User: The target is an autophagy-related protein from Arthrodermataceae.

Target sequence: MPSFKKNHSFERRKREASNTLQHQPDHIPLVCEKEENSDIVGVDCCKMLVPKELLVGQLMHVLRDRLKLPPEKALFILINNQLPSNSSLLSTVYDTHKDEDGFLYVKFMGENTFGTPGEK

Starting nanobody, numbered sequentially along its chain: EVQLVESGGGLVQAGGSLRLFCAASGFTLDNYLVAWLRQAPGKRREWVAMIGNSPNALYADSVKDRFTISRDNAKNTVSLQMNSLKPEDTAIYFCAAKRLTSKPGVKTKAHWGQGTQVTVSS

Predicted starting complex, target first:
């Protein structure tokens, strides 16, 4: 699966994040990518720019809307391989977990990410 | 040998409680995303609760505030406390664990238990 890091050099990614923060210092640059096993239809990867005051729970709502995910479909995110608290400020998460290139990477997935029993 | 084994299922009256356990052997649950899923007869398998390396947990809306998932790394187990049980909670409950990785493009297969039956009578 192509990913933002595989399709863009580190220098390009770093320059892009730096330019974004220079022009929009009250926002956080995100890269949201679909987990390889997820059956969520549509966009596999998207860049987002969100206010630094946004909570993780609010980001989840924004992401559901962007993905046009029906309400019965589950959505999960991982940041640095951890489930973030819905009450966490994204600015705090960003300061702790941002990549060296200046983006915060968010992996999103649906309920089928575990596959089925016996699958190899 | 790598195994997940569920236990704690059974028959309970509506309004009652059960606690399920998922024990891992042959590997440690460190760096695994662990979930409980359930499948009622004639229905699709649905997720119930999920926990990662941190104590933060996620719950399906249908079980929120009634179920609690917990992780015990010392015992290499995950548990699901189920309170205020309803007949709609009747299902086979499965534990699944998927290794977390930051390596791009790497797919990981989940380990699954055989399931434990929970039956809630009215």
């Amino acid at each position: 699966m192509p990913s933002f890091k595989k399709n863009h050099s580190f220098e390009r990614r770093k320059r892009e994040a730096s330019n974004t923060l220079q022009h929009q210092p009250d926002h956080i640059p995100l890269v949201c990518e679909k987990e390889e096993n997820s059956d969520i239809v549509g966009v596999d990867c998207c860049k987002m720019l969100v206010p630094k005051e946004l909570l993780v729970g609010q980001l989840m709502h924004v992401l559901r809307d962007r993905l046009k995910l029906p309400p019965e479909k589950a959505l999960f995110i991982l940041i640095n391989n951890q489930l973030p608290s819905n009450s966490s400020l994204l600015s705090t998460v960003y300061d702790t977990h941002k990549d060296e290139d200046g983006f915060l990477y968010v992996k999103f997935m649906g309920e089928n990410t575990f596959g089925t029993p016996g699958e190899k | 040998e790598v195994q997940l084994v569920e236990s704690g299922g059974g028959l309970v009256q509506a309004g009652g409680s059960l606690r399920l356990f998922c024990a891992a052997s042959g590997f440690t649950l460190d760096n695994y995303l662990v979930a409980w899923l359930r499948q009622a007869p004639g229905k699709r398998r649905e997720w119930v609760a999920m926990i990662g390396n941190s104590p933060n947990a996620l719950y399906a809306d249908s079980v929120k505030d009634r179920f609690t998932i917990s992780r015990d790394n010392a015992k290499n187990t995950v548990s699901l406390q189920m309170n205020s049980l309803k007949p709609e909670d009747t299902a086979i409950y499965f534990c699944a664990a998927k290794r977390l990785t930051s390596k791009p493009g790497v797919k990981t297969k989940a380990h699954w238990g055989q399931g434990t039956q929970v039956t809630v009578s009215s």

All structures and outcomes here are computed predictions, untested by experiment.

What do the binder swaps S102N, T108Q and A110G do in the first trial?

Model: The variant is predicted to bind better and becomes the running best. Binder Ser102 only grazes target Asn81, whereas Asn102 hydrogen-bonds to target Glu35. Binder Gln108 loses a backbone hydrogen bond to target Asn37, and Gly110 gives up alanine's packing against target Phe114. The new amide bond may outweigh those losses, though no swap is tested alone.

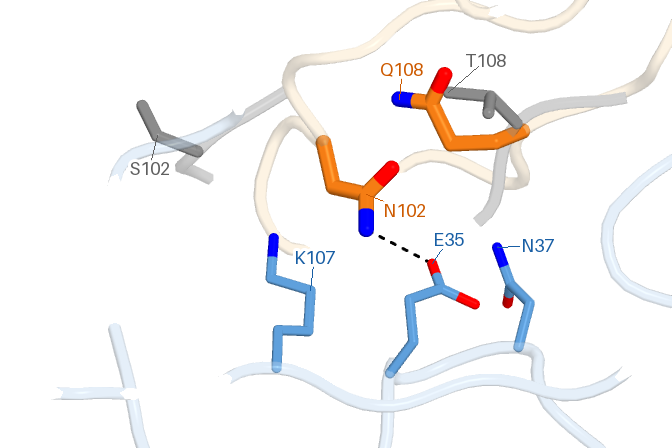
S102N and T108Q near target Glu35, Asn37 and Lys107, with the old binder laid onto the new pose, old side chains gray, new ones orange and target residues blue. Each close-up shows one of several predicted models, with close polar atoms joined by dashes; some don't hold up in repeat predictions, and the text doesn't count them.

User: What about N56R, A97V and G105R?

Model: This is a poorer predicted binder than the running best. Binder Arg56 keeps asparagine's hydrogen bond to the target's Leu83 backbone and adds packing there. Binder position 97 still just brushes target Phe114, while Arg105 loses glycine's faint touch on target Glu36. These contacts do not explain the decline.

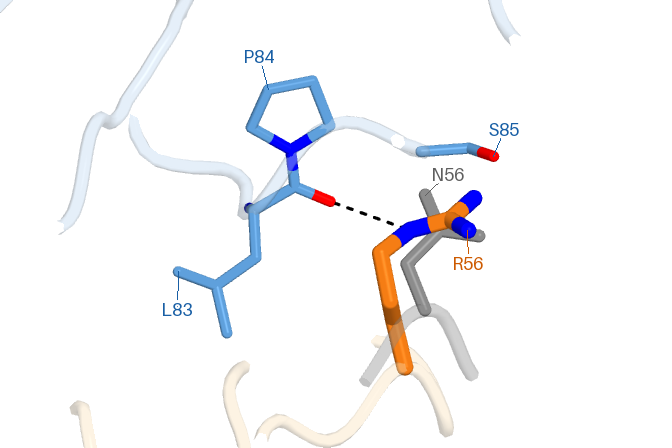
N56R beside target Leu83, Pro84 and Ser85.

User: How do K98L, T101N and K109W fare?

Model: The design is predicted to bind far worse. It has no reliable pose, so its contacts are unknown. In the running best, binder Lys98 forms a salt bridge with target Glu35 and lies against target Thr113 and Phe114, while binder Lys109 meets target Lys120. Leucine cannot supply that charge pair, which is one plausible cause.

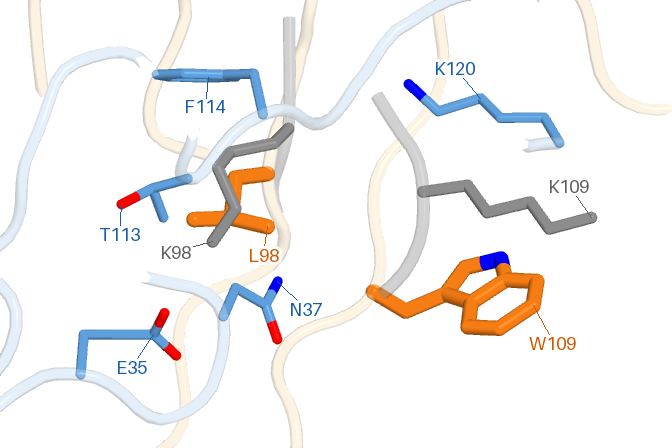
K98L and K109W with target Glu35, Thr113, Phe114 and Lys120.

User: And N53V, A57G and K98R?

Model: Predicted binding is about the same, so the running best stays. Binder positions 53 and 57 have no lasting target contact before or after. Binder Arg98 preserves the salt bridge to target Glu35, adding a hydrogen bond to target Thr113 and packing against Asn37. Arginine seems an acceptable substitute for lysine.

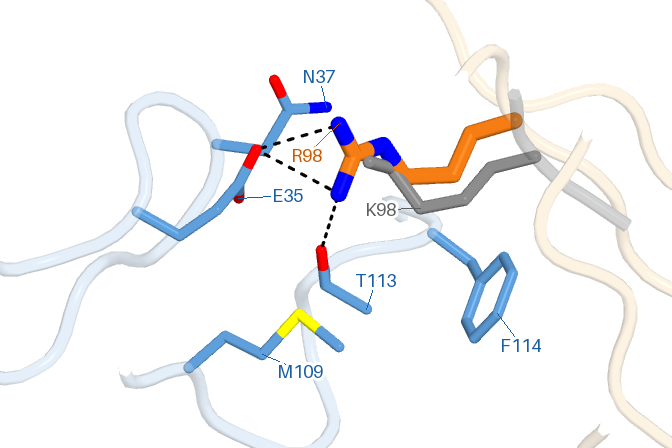
K98R among target Glu35, Asn37, Thr113 and Phe114.

User: What happens with L33W, N56W and K98Y?

Model: The result is expected to be a much weaker binder, and it cannot be placed with confidence. Beforehand, binder Leu33 rests against target Leu83 and Phe114, and binder Asn56 bonds to the target backbone. Three aromatic replacements may crowd this surface, and tyrosine also removes the positive partner of target Glu35.

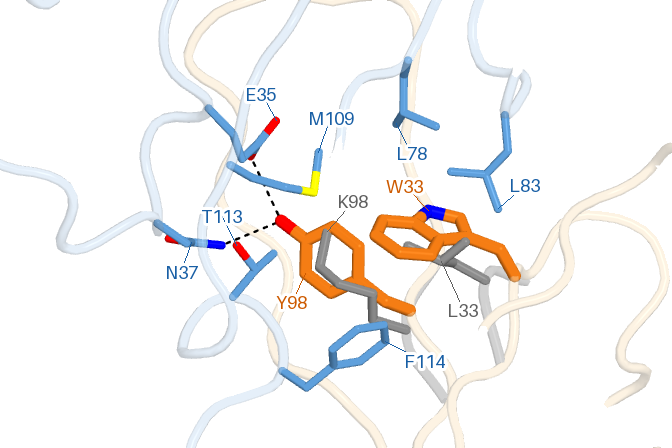
K98Y and L33W near target Glu35, Leu83 and Phe114.

User: What do L33F, L58V and A97R give?

Model: They give a far poorer predicted binder. Binder Phe33 retains leucine's contacts and reaches target Leu78, which binder Leu100 lets go. Binder Val58 keeps target Phe76 and adds Leu83. Binder Arg97, like alanine, hardly meets the target. The contacts leave so large a drop unexplained, although a long, charged residue at 97 might disturb the base of CDR3.

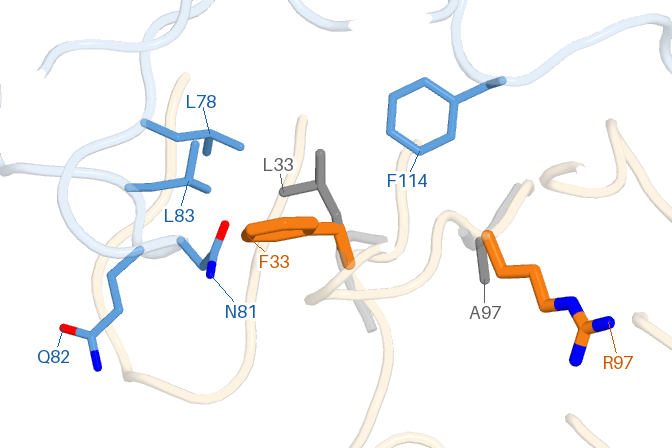
L33F and A97R with target Leu78, Leu83 and Phe114.

User: How about A97F, G105R and K109A?

Model: This combination is predicted to bind more weakly. Binder Phe97 gains no real grip on target Phe114 despite its size. Binder Arg105 and Ala109 have no stable partners, losing a light touch on target Glu36 and packing against target Lys120, respectively. Binder Leu100 also leaves target Leu78. The added bulk apparently offers nothing in return.

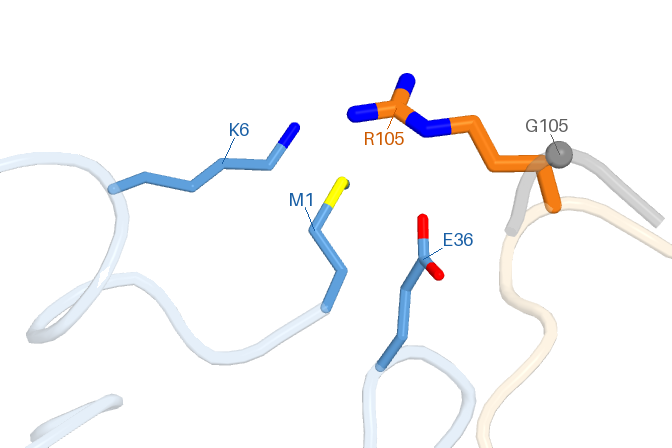
G105R near target Met1, Lys6 and Glu36.

User: What comes of L33M, N56M and Q108L?

Model: These swaps are predicted to destabilize the complex. Binder Met33 covers target Leu83 and Phe114 as leucine does, and binder position 108 stays marginal. Binder Met56 still packs, but loses asparagine's hydrogen bond to the target's Leu83 backbone. That loss may matter, even though new hydrogen bonds appear at target Thr113 and Asn81.

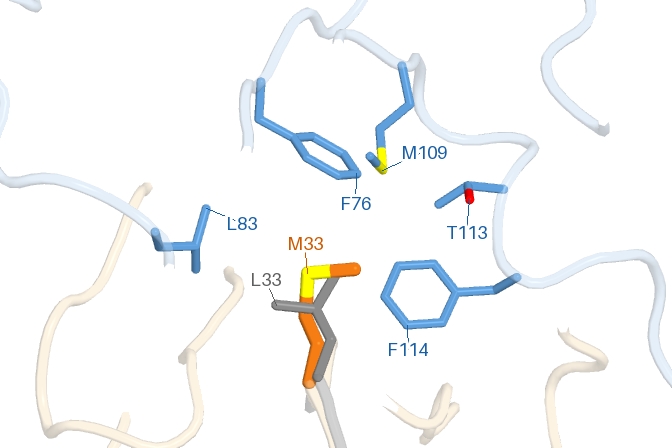
L33M among target Phe76, Leu83, Met109 and Phe114.

User: And M50Y, N56L and N102Y?

Model: The variant is predicted to bind much more weakly, with no dependable pose. In the running best, binder Met50 nestles among target Phe76, Leu83 and Phe114, where a rigid tyrosine may fit less well than a flexible chain. The other swaps remove the amides that bond to the target's Leu83 backbone and Glu35. Any of the three could contribute.

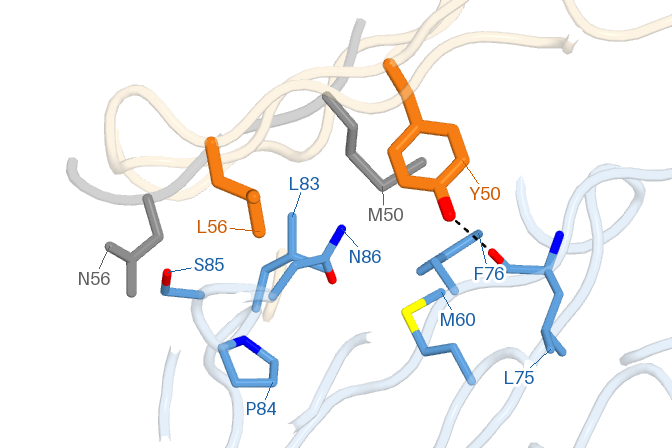
M50Y and N56L beside target Phe76, Leu83 and Ser85.

User: What is the effect of A35K, L100N and G110R?

Model: They are predicted to destabilize the complex greatly, leaving its arrangement uncertain. Binder Ala35 and Gly110 both lie by target Phe114, so long, charged replacements could crowd that nonpolar ring. Binder Leu100 also rests on target Leu78 and Asn81, and asparagine would offer less hydrophobic surface there.

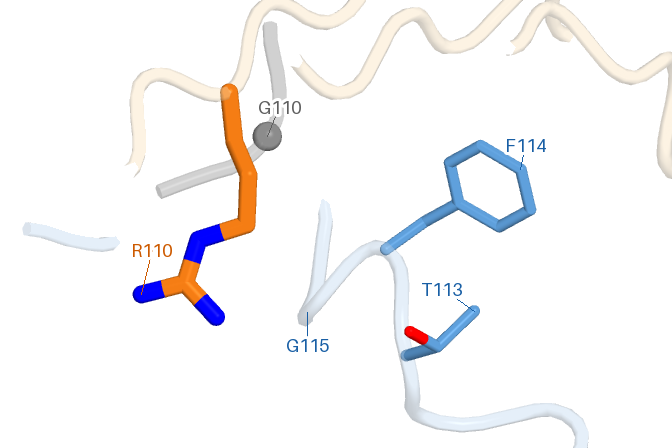
G110R, laid onto the earlier design's pose, near target Thr113, Phe114 and Gly115.

User: How does a trial of A35E, K98T and N102K turn out?

Model: It is predicted to bind far worse, and no trustworthy pose emerges. Target Glu35 loses both its earlier partners, binder Lys98 and Asn102, and a lysine at 102 apparently cannot rescue the design. Glutamate at binder position 35 would also put a charge where alanine meets target Phe114.

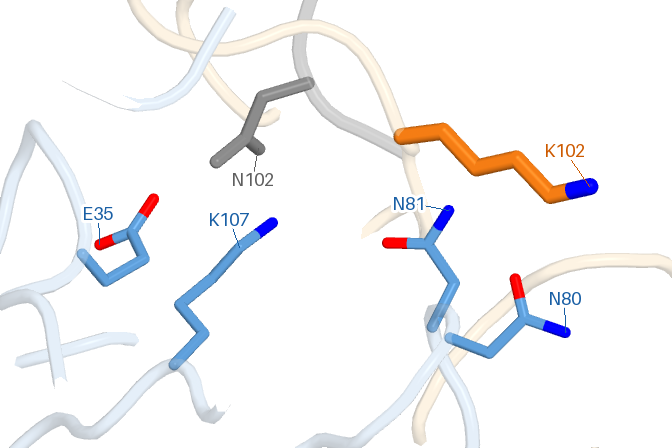
N102K, laid onto the earlier design's pose, near target Glu35, Asn81 and Lys107.

User: What about D30S, K98R and G110A?

Model: The design is predicted to bind about as well, and the swaps are not kept. Binder position 30 stays out of contact. Binder Arg98 keeps the salt bridge and bonds to target Thr113, while binder Ala110 restores packing against target Phe114. Binder Leu33 loses target Leu83, perhaps offsetting those gains.

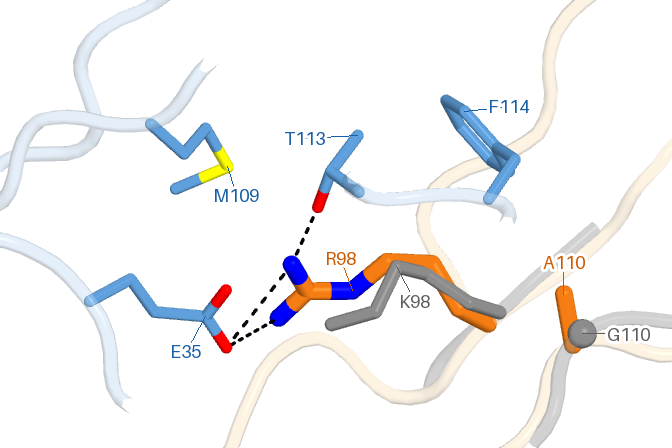
K98R and G110A with target Glu35, Thr113 and Phe114.

User: And N53A, S54G and K98R?

Model: This variant is predicted to bind more tightly, and all three swaps enter the running best. Binder Arg98 again pairs with target Glu35 and adds the Thr113 hydrogen bond. Binder position 53 remains without a steady partner, and Gly54 loses serine's slight contact with target Leu83. Since K98R also appears in two neutral trials, the smaller CDR2 residues may help that loop settle, but the contacts do not show how.

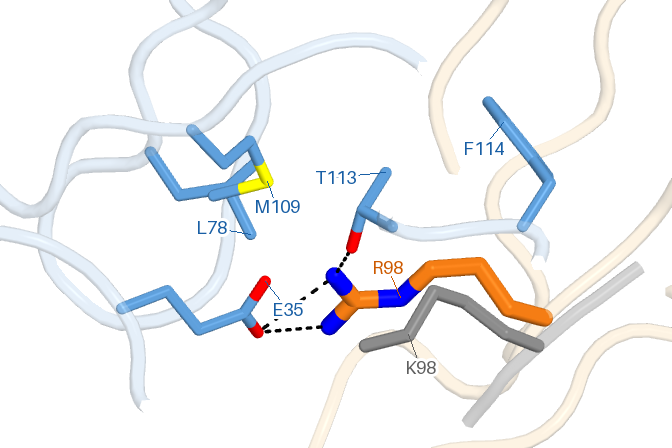
K98R near target Glu35, Met109, Thr113 and Phe114.

User: What do Y32A, G52A and L58E do?

Model: They make a better predicted binder, which becomes the running best. Binder Ala52 packs against target Leu83, which glycine only skims. Binder Glu58 keeps leucine's contacts with target Phe76 and Leu83, presumably through its methylene groups, and binder position 32 stays off the interface.

Elsewhere, binder Ala53 gains a backbone-to-backbone hydrogen bond with target Asn81, and binder Leu33 and Trp47 reach target Met109 and Glu111, respectively. Binder Asn56 and Arg98 shed some packing. This suggests a small, favorable shift in fit that cannot be assigned to one swap.

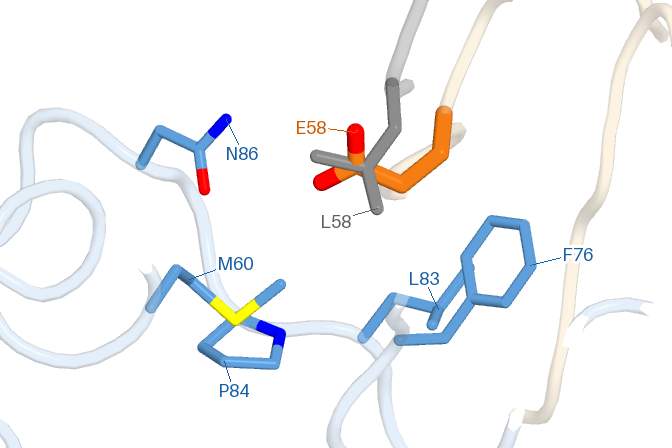
L58E beside target Met60, Phe76 and Leu83.

User: How do A53N, E58N and G110W fare?

Model: The design is expected to be a weaker binder. Binder Asn53 keeps the backbone bond to target Asn81, but the shorter Asn58 loses target Phe76. Unlike glycine, binder Trp110 presses against target Thr113 and Phe114 and bonds to the former's backbone. Target Phe114 meanwhile trades binder Leu33 and Ala96 for Leu37 and Trp47, so the bulk may push it into a poorer position.

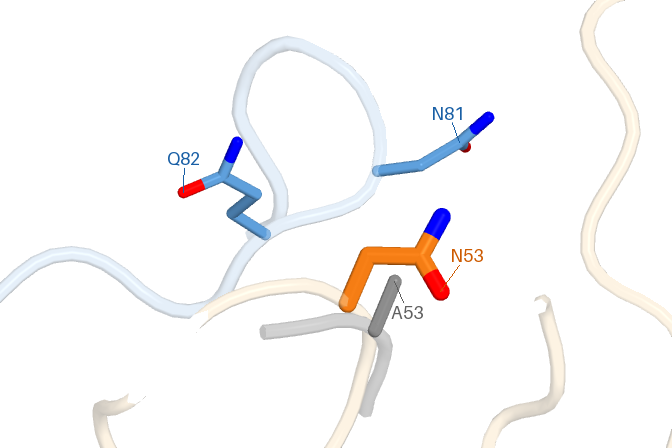
A53N next to target Asn81 and Gln82.

User: What happens with A96F, K107N and Q108Y?

Model: The variant is predicted to bind worse. Binder Phe96 still meets target Phe114, but that ring again leaves binder Leu33 for Leu37 and Trp47, possibly through crowding. Binder Asn107 exchanges packing against target Glu36 for a hydrogen bond to target Asn37. Binder Tyr108 loses the backbone bond that Gln108 makes to that same residue in the running best.

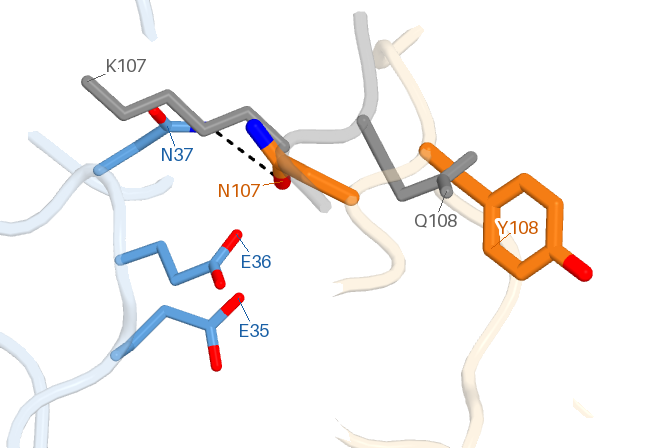
K107N and Q108Y with target Glu35, Glu36 and Asn37.

User: How about L33N, T101H and G110M?

Model: This is a much poorer predicted binder. Binder Leu33 packs against target Met109 and Phe114, whereas polar Asn33 scarcely reaches them. Binder position 101 still only grazes target Asn81. Binder Met110 adds contact with target Phe114, but the ring parts from binder Ala96, and binder Ala52 loses target Leu83. Lost hydrophobic cover and added bulk may both contribute.

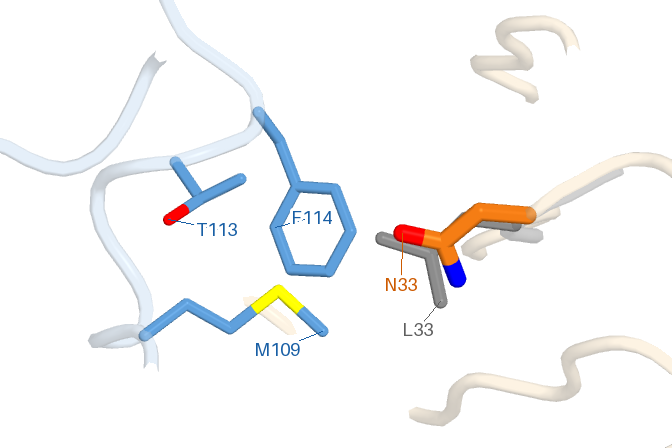
L33N near target Met109, Thr113 and Phe114.

User: And A52H, R98W and Q108N?

Model: These are predicted to destabilize the complex severely, with no credible pose to inspect. Tryptophan cannot reproduce binder Arg98's salt bridge to target Glu35 and probably forfeits its hydrogen bonds to target Thr113. Histidine may also be too large where binder Ala52 meets target Leu83. Binder Gln108 bonds through backbone, so that swap is harder to judge.

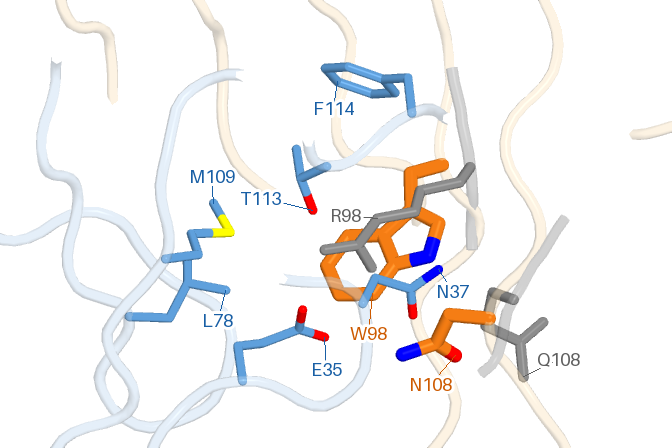
R98W and Q108N, laid onto the earlier design's pose, near target Glu35, Asn37 and Thr113.

User: Which design is best overall?

Model: It carries Y32A, G52A, N53A, S54G, L58E, K98R, S102N, T108Q and A110G. It is predicted to bind far better than the starting nanobody, with a confidently modelled interface.

Its sequence is: EVQLVESGGGLVQAGGSLRLFCAASGFTLDNALVAWLRQAPGKRREWVAMIAAGPNAEYADSVKDRFTISRDNAKNTVSLQMNSLKPEDTAIYFCAARRLTNKPGVKQKGHWGQGTQVTVSS

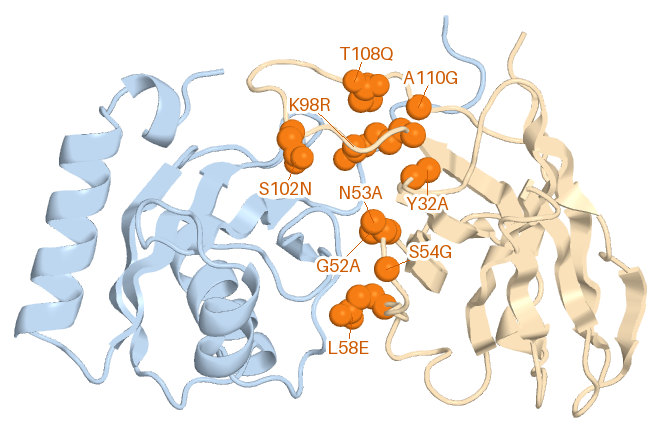
The whole final complex, with the target pale blue, the binder pale orange and side chains that differ from the start as orange spheres.

User: What does this target want from a binder?

Model: The predictions favor a nonpolar pocket around target Phe114, built from binder Leu33, Met50 and Trp112, with small residues at 35, 96 and 110. Binder Trp47, Met50 and Glu58 cover target Phe76, while the compact Ala52 rests on target Leu83.

They also favor lysine or arginine at binder position 98, paired with target Glu35. Every variant lacking that charge is predicted to bind far worse, though each carries other swaps too. Hydrogen bonds involving backbone complete the interface, linking binder Ala53, Asn56 and Gln108 to target Asn81, Leu83 and Asn37, respectively.

As far as grouped swaps can show, the predictions argue against bulky or charged replacements for the small residues around target Phe114, a polar residue at binder position 33, hydrophobic replacements for binder Asn56, and larger side chains at binder position 97.